Nanobody recognition of a RelE family toxin

The target is a RelE family toxin from a type II toxin-antitoxin system of Paenibacillus. Its binding site, largely helical, mixes aliphatic and aromatic side chains with amides and charges. A binder must bury the nonpolar surface without stranding the polar groups, which give up water when they are covered. All structures here are models, so every effect on binding is a prediction, not a measurement.

Target sequence: MFTIEFVSKRVEKEMNGFRKEEIITIQNVLEILTNNPRPLHLDYGSVNRCSEVKRIKAKRIRMFYTIDDKKGIIYIGKIDNRDSHCYGKNIRTWFTAS

Starting nanobody: QVQLQESGGGLVQAGGSLRLSCAASERITRPSGMGWFRQAPGREREFLAQILTIIAYPYYAESVKDRTTISRDNAKNTVYLEMNNLNADDTGIYFCAATNRPFADRPEEYDYWGQGTQVTVSS

The predicted pose of the binder on its target:
């Protein structure tokens, strides 16, 4: 069983602009991750050039996270919908304290 | 099968605050929606707030949203309700409840209920 942690309050605030349906989608995906951090039955994979970062697509939602198997913790670094941003070169900075 | 136990009720003065706790016998991420209701004498149960416990996303009744905060501590299996600026109309029995339904604001949408804790606001 894994614990969900947001890397900073920035990630929690990202949800303020989402629709209720999108919040429900995020809740459902995170519930799955607490039991299975590598859910092969979802649109799941590793991020190119940053394989420690995992990506899930569910409807319009993109979720990016890392897994600490030793501590049993999933760190959520970014939650976004597809129509707003290019992720490119900034992925690692989501998981660093700055 | 989840059992809920409210605490923190009692007598408070008008203008004061209440701070209630709801301890759950199982993880509060199952069921994933935890709510607070209240019931004044002779009235039906009134929705106050719900929290989606995995993501800590709150949902409030419009009538109390400006003075109410719902929060949770998943490690302690506990949900909290804080309400400020109390008045006599806030007197009643406060109930914790659990559901798998997000954004549930009606009592029939909740599957598990605590026994309630009395809050009395004196003038």

Numbering runs sequentially along each chain, without an antibody scheme. In the starting model, the binder's CDR1 offers a hydrogen bond from S32 to target Q27. In CDR2, I54 lies against target Q27, L30 and E31, I55 against target F6, M15, Q27 and L30, and Y57 against target I23. In CDR3, P102 meets target I24, and F103 covers target K20, I23 and I24. All mutations are in the binder, and each mutant is built on and compared with the baseline, the best design up to that point.

1. The S32A, Y57M mutant is predicted to bind more weakly than the starting design. Alanine lacks the hydroxyl with which S32 bonds to target Q27, and only grazes that residue. Methionine at 57 still rests on target I23, though with a flexible chain in place of a ring. The missing hydrogen bond is a plausible cause, but the two effects cannot be separated.

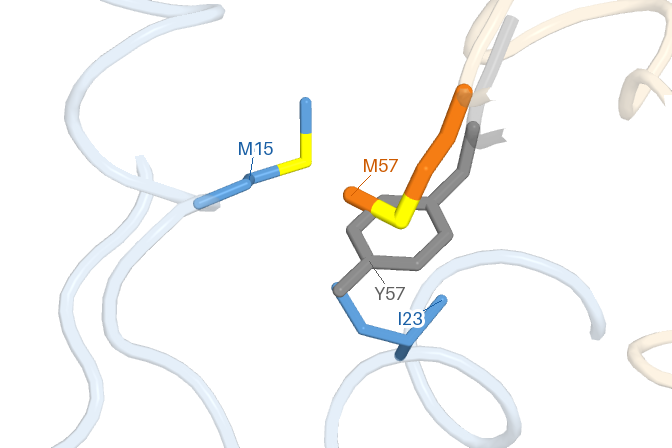
Y57M beside target M15 and I23, with the old side chain in gray, the new one in orange and target residues in blue. In every panel, a dashed line is a polar contact in that particular model; the text follows the consensus of the predictions, so the two can differ.

2. N100S with P102A leaves predicted binding about the same, and the baseline stands. Neither side chain at CDR3 position 100 holds a steady contact, while alanine at 102 retains only a trace of proline's packing on target I24. Elsewhere, binder R30 settles against target M1 and binder I55 loses target Q27. The proline contact seems dispensable, at least in this pairing.

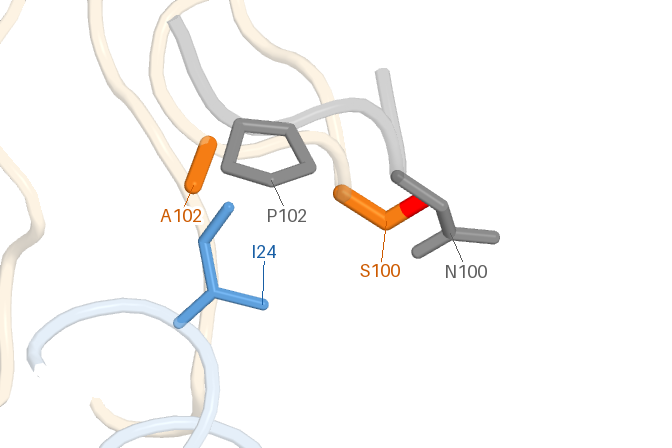
P102A and N100S, shown with target I24.

3. Combining I54N, I55L, Y57W and F103Y is computed to be strongly unfavorable. The mutant has no reliable bound arrangement, so its contacts cannot be read. All the replaced residues pack on the target, and the mutations put an amide beside target L30, move a branch point near target F6 and enlarge both aromatic side chains. Any of these could disturb the fit.

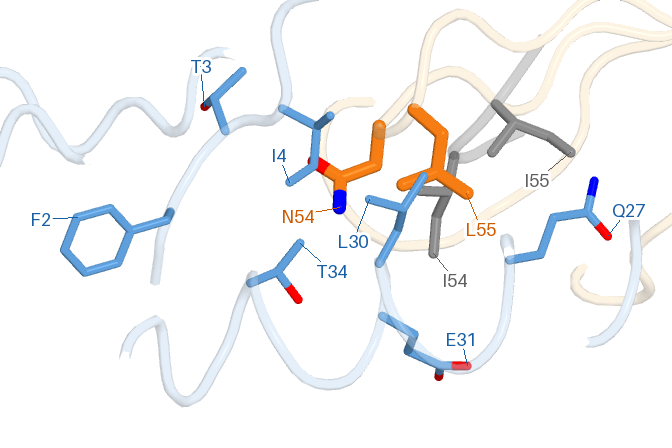
I55L and I54N, with target residues including I4, Q27, L30 and E31.

4. R27I and R30T, both in CDR1, make little difference to predicted binding and are not kept. Both binder arginines brush target M1, and R30 also brushes target E31; their replacements make no lasting contact. These charges apparently contribute little from the edge of the site.

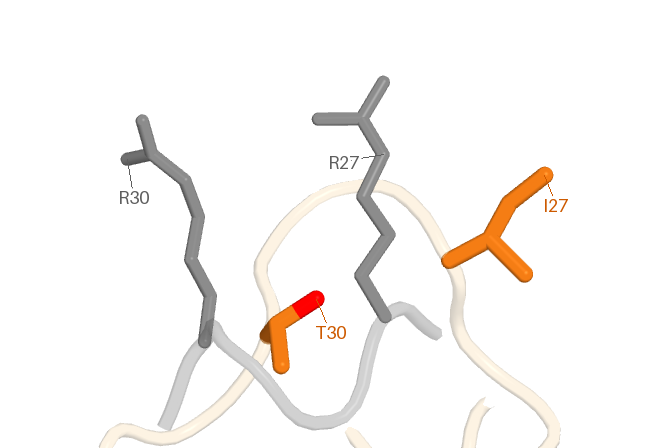
R30T and R27I, with the old binder laid onto the new pose and no target residue near enough to draw.

5. The R30V, F103Q mutant is predicted to bind far more weakly. No dependable model of the complex emerges. Since binder R30 can be replaced in mutant 4, suspicion falls on F103Q, which offers a polar amide to the surface that phenylalanine covers on target K20, I23 and I24. That remains an inference, as neither mutation is made alone.

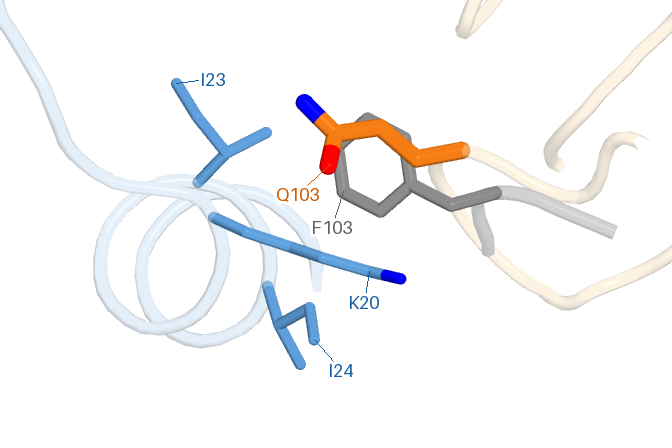
F103Q beside target K20, I23 and I24.

6. Together, R27S, L52R, Y57W and P102A are computed to be highly unfavorable. The binder's placement becomes uncertain. L52R puts a long, charged side chain where leucine lightly touches target I23 and Q27, and Y57W adds bulk next to the same isoleucine. These are likelier causes than the mutations at 27 and 102, positions that tolerate change in earlier mutants.

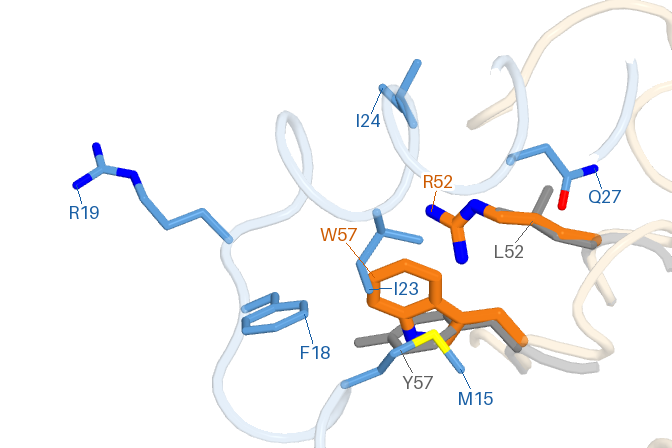
Y57W and L52R, laid onto the earlier design's pose, with target residues including M15, I23, I24 and Q27.

7. Y59R alone is predicted to weaken binding. The CDR2 tyrosine only skims target K20, and arginine finds no steady partner, yet binder I55 also loses its packing on target M15 and Q27. The ring may help position the loop, or the new positive charge may sit poorly near the target lysine.

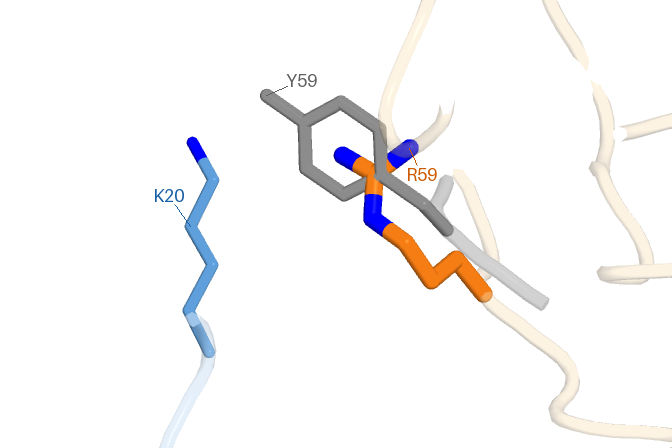
Y59R near target K20.

8. P31R with D111K is computed to be favorable, and this mutant becomes the baseline. Neither CDR1 position 31 nor CDR3 position 111 contacts the target steadily, before or after, so direct contacts do not explain the gain. The pair makes the binder more positive and removes a proline's backbone constraint, either of which might act indirectly.

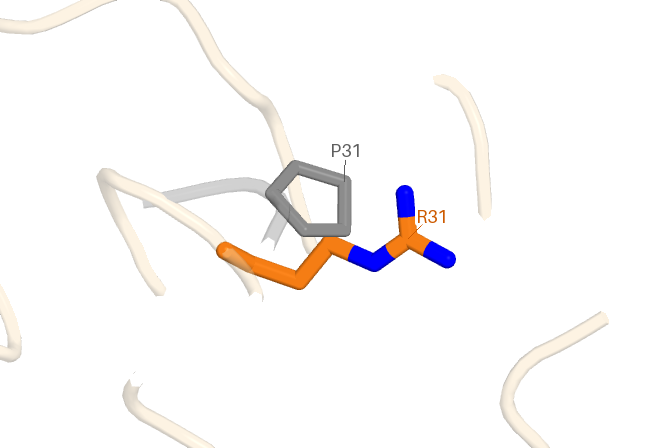
P31R, with no target residue close enough to be drawn.

9. For I54A with Y57W, much weaker binding is predicted. In the new baseline, binder I54 spans target I4, Q27, L30 and E31. Alanine keeps only the packing on L30, although its backbone forms a hydrogen bond to target Q27, and the binder shifts on the target. Tryptophan at 57 meets target M15 and I23, as the tyrosine now does. Lost isoleucine surface is a reasonable explanation, but the larger ring may also displace the loop.

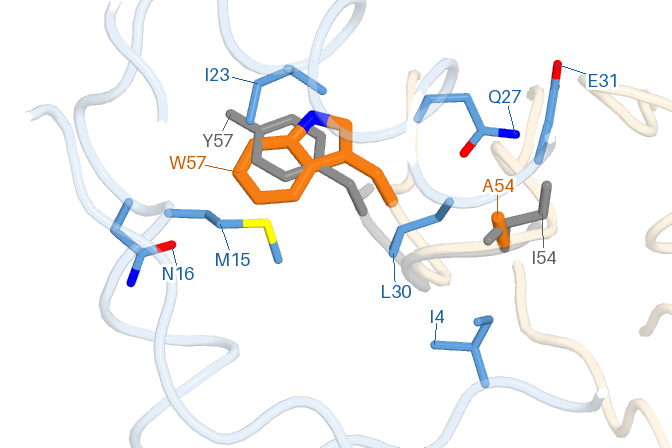
I54A and Y57W, with target residues including I4, M15, I23, Q27, L30 and E31.

10. The single mutation Y57D is computed to be very unfavorable. Tyrosine lies on target M15 and I23, whereas the aspartate mutant cannot be placed with confidence. A short carboxylate is costly to strip of water and offers little to these nonpolar side chains, which probably accounts for the loss.

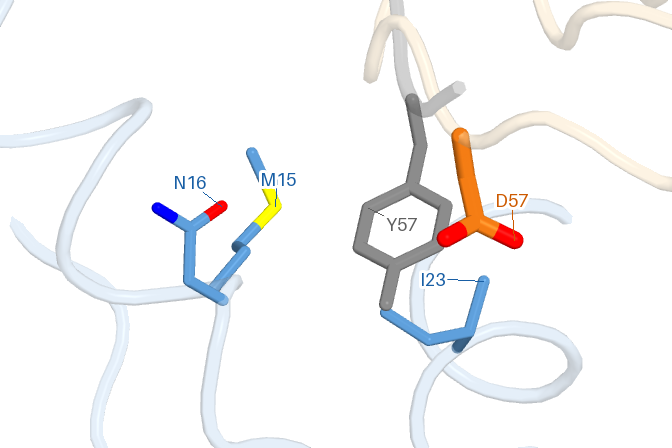
Y57D beside target M15, N16 and I23.

11. With P102K, the binder is predicted to bind more tightly, and the mutation joins the baseline. Proline packs only on target I24. Lysine keeps that contact, extends along target Q27 and N28, hydrogen bonds to N28 and forms a salt bridge with target E31. Binder S32 also gains a hydrogen bond to that glutamate, while binder Y57 loses target M15. Lysine seems suited to this stretch of helix because its methylenes cover nonpolar surface while its ammonium group reaches polar partners.

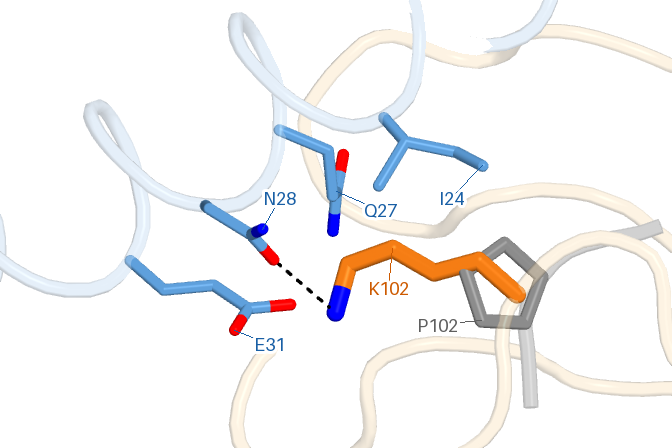
P102K with target I24, Q27, N28 and E31.

12. F103W is predicted to bind more weakly than this baseline. The indole covers target K20, I23 and I24, just as the phenyl ring does, but neighboring binder K102 no longer packs on target N28. The extra bulk recruits no new partner and may nudge CDR3 out of its preferred position.

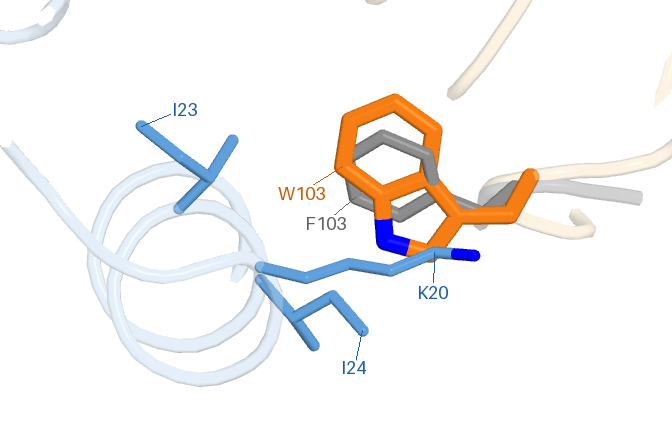
F103W against target K20, I23 and I24.

13. The pair T53Y and I55M is computed to be unfavorable. Position 53 barely reaches target Q27 with either side chain. Methionine at 55 preserves the packing on target M15 and Q27 and a backbone hydrogen bond to Q27, but trades target F6 for I23 and I26. Binder I54 also loses target Q27. The branched isoleucine may fit this recess better, though T53Y could share the cost.

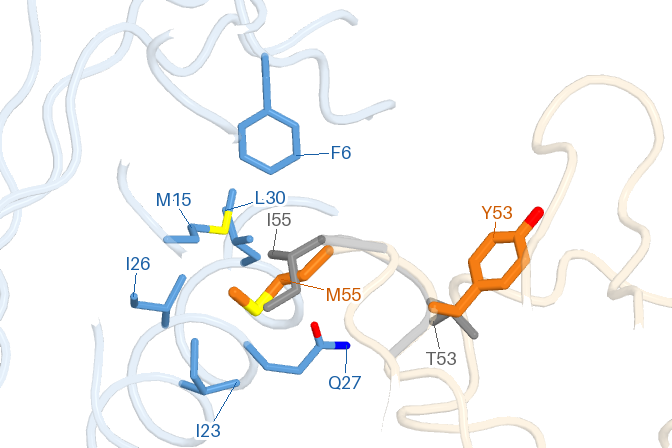
I55M and T53Y, with target F6, M15, I23, I26, Q27 and L30.

14. Far weaker binding is predicted for I54Y with Y57I. The modeling yields no trustworthy complex. A large ring replaces the isoleucine fitted among target I4, Q27, L30 and E31, and a shorter, branched chain replaces the ring on target I23. Both positions remain capable of nonpolar packing, suggesting that shape matters at one or both.

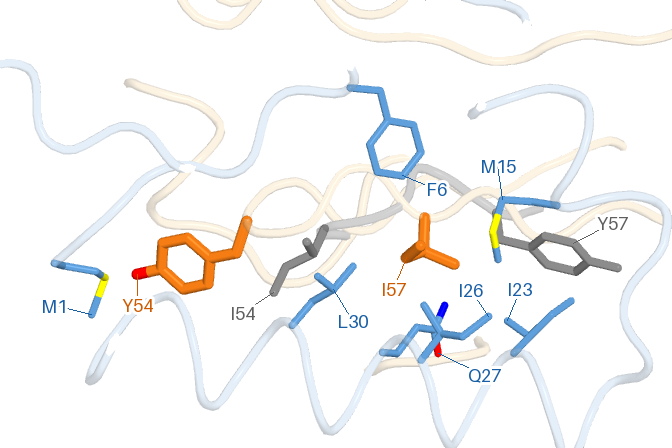
I54Y and Y57I, with target residues including F6, M15, I23, Q27 and L30.

15. The R27S, T53I, Y59F, F103W mutant is predicted to bind much more weakly. Serine at 27 gives up faint contacts with target M1 and T3, while positions 53 and 59 keep their light touch on target Q27 and K20, respectively. Tryptophan at 103 now misses target I23, and binder I54 loses target Q27. F103W is unfavorable alone, but the larger penalty here suggests that other mutations add to it.

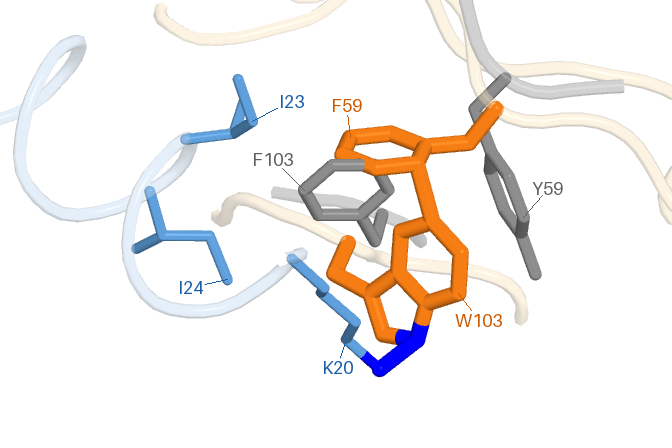
F103W and Y59F, shown with target K20, I23 and I24.

16. By itself, I55W is computed to be strongly unfavorable. Tryptophan keeps target F6 and M15 and reaches target I23, I26 and L30. However, position 55 loses both its packing and its backbone hydrogen bond to target Q27, and binder I54 loses that residue too. The large ring probably props CDR2 away from the glutamine, a cost that broader nonpolar contact does not repay.

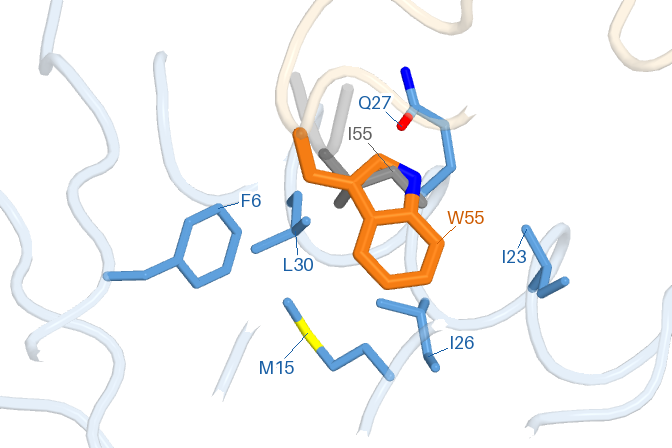
I55W among target F6, M15, I23, I26, Q27 and L30.

17. R27N is computed to be roughly neutral and is not carried forward. The arginine's glancing contacts with target M1 and T3 disappear, and asparagine makes no steady ones of its own. As in mutant 4, this binder position appears to matter little.

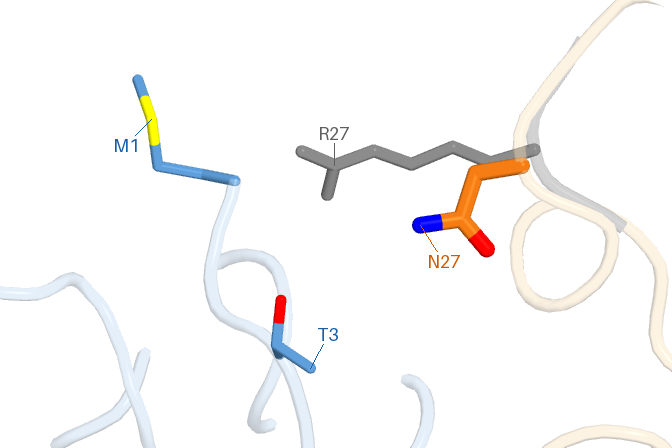
R27N near target M1 and T3.

18. The F103G mutant is predicted to bind more weakly. Removing the ring ends this position's packing on target K20, I23 and I24. Binder I55 picks up target I23 but loses target F6, and binder Y59 moves onto target K20, which may partly compensate. Read with F103W, this suggests that the patch favors a side chain about the size of phenylalanine.

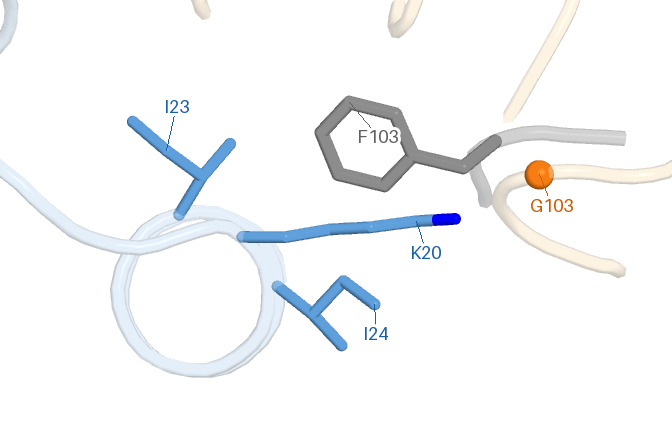
F103G with target K20, I23 and I24.

19. T29V, G33A, A56G and R101I together are computed to be favorable and form the new baseline. Valine at CDR1 position 29 packs on target M1, where threonine has no steady contact; a methyl in place of a hydroxyl suits a methionine neighbor. Positions 33, 56 and 101 have no steady target contact before or after, though they could alter loop conformation. No single mutation can be given the credit.

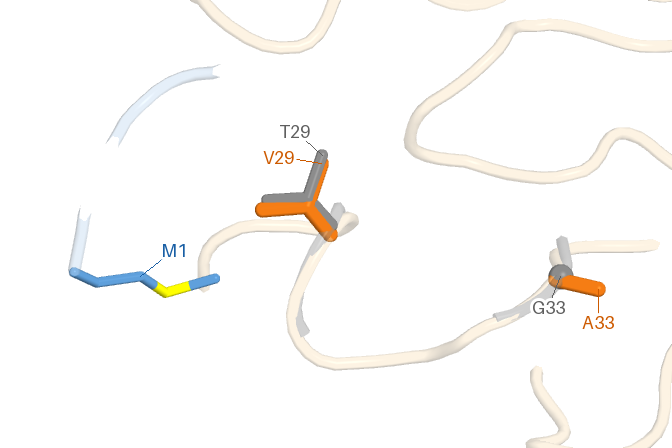
T29V and G33A, shown with target M1.

The best design is mutant 19, which carries T29V, P31R, G33A, A56G, R101I, P102K and D111K. Its interface is modeled with confidence, and it is predicted to bind far more tightly than the starting nanobody.

Final nanobody: QVQLQESGGGLVQAGGSLRLSCAASERIVRRSAMGWFRQAPGREREFLAQILTIIGYPYYAESVKDRTTISRDNAKNTVYLEMNNLNADDTGIYFCAATNIKFADRPEEYKYWGQGTQVTVSS

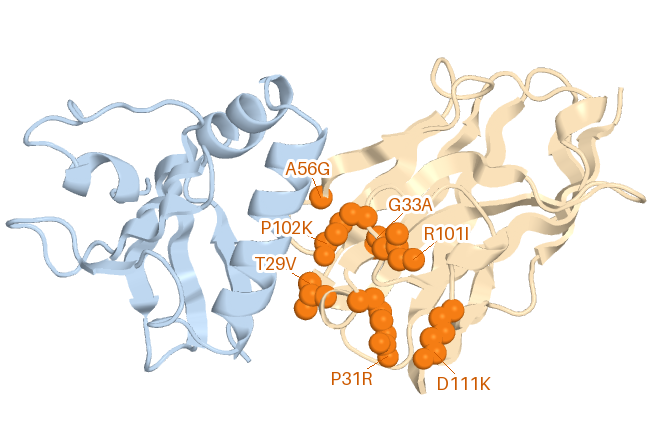
The final complex, with the target in pale blue, the binder in pale orange and side chains that differ from the start as orange spheres.

For this target, the predictions favor a closely fitted nonpolar core. In CDR2, that means isoleucine at 54 against target I4, Q27, L30 and E31, isoleucine at 55 against target F6 and M15, and tyrosine at 57 on target I23, with tyrosine retained at 59. In CDR3, phenylalanine at 103 is preferred over target K20, I23 and I24.

Beside this core, the models favor partners for the target's polar groups. The backbones of binder residues 32 and 55 hydrogen bond to target Q27, S32 bonds to target E31, and a long cationic side chain, lysine at 102, serves both target N28 and E31. At the rim, binder V29 and R30 lie on target M1, although neither contact is shown to help independently, and binder position 27 tolerates change.

The predictions argue against tryptophan at binder positions 55 or 103, removal of the ring at 103, aspartate at 57 and arginine at 59. Reshaping several core residues at once also fares poorly, and wider contact is not expected to help if it draws CDR2 away from target Q27.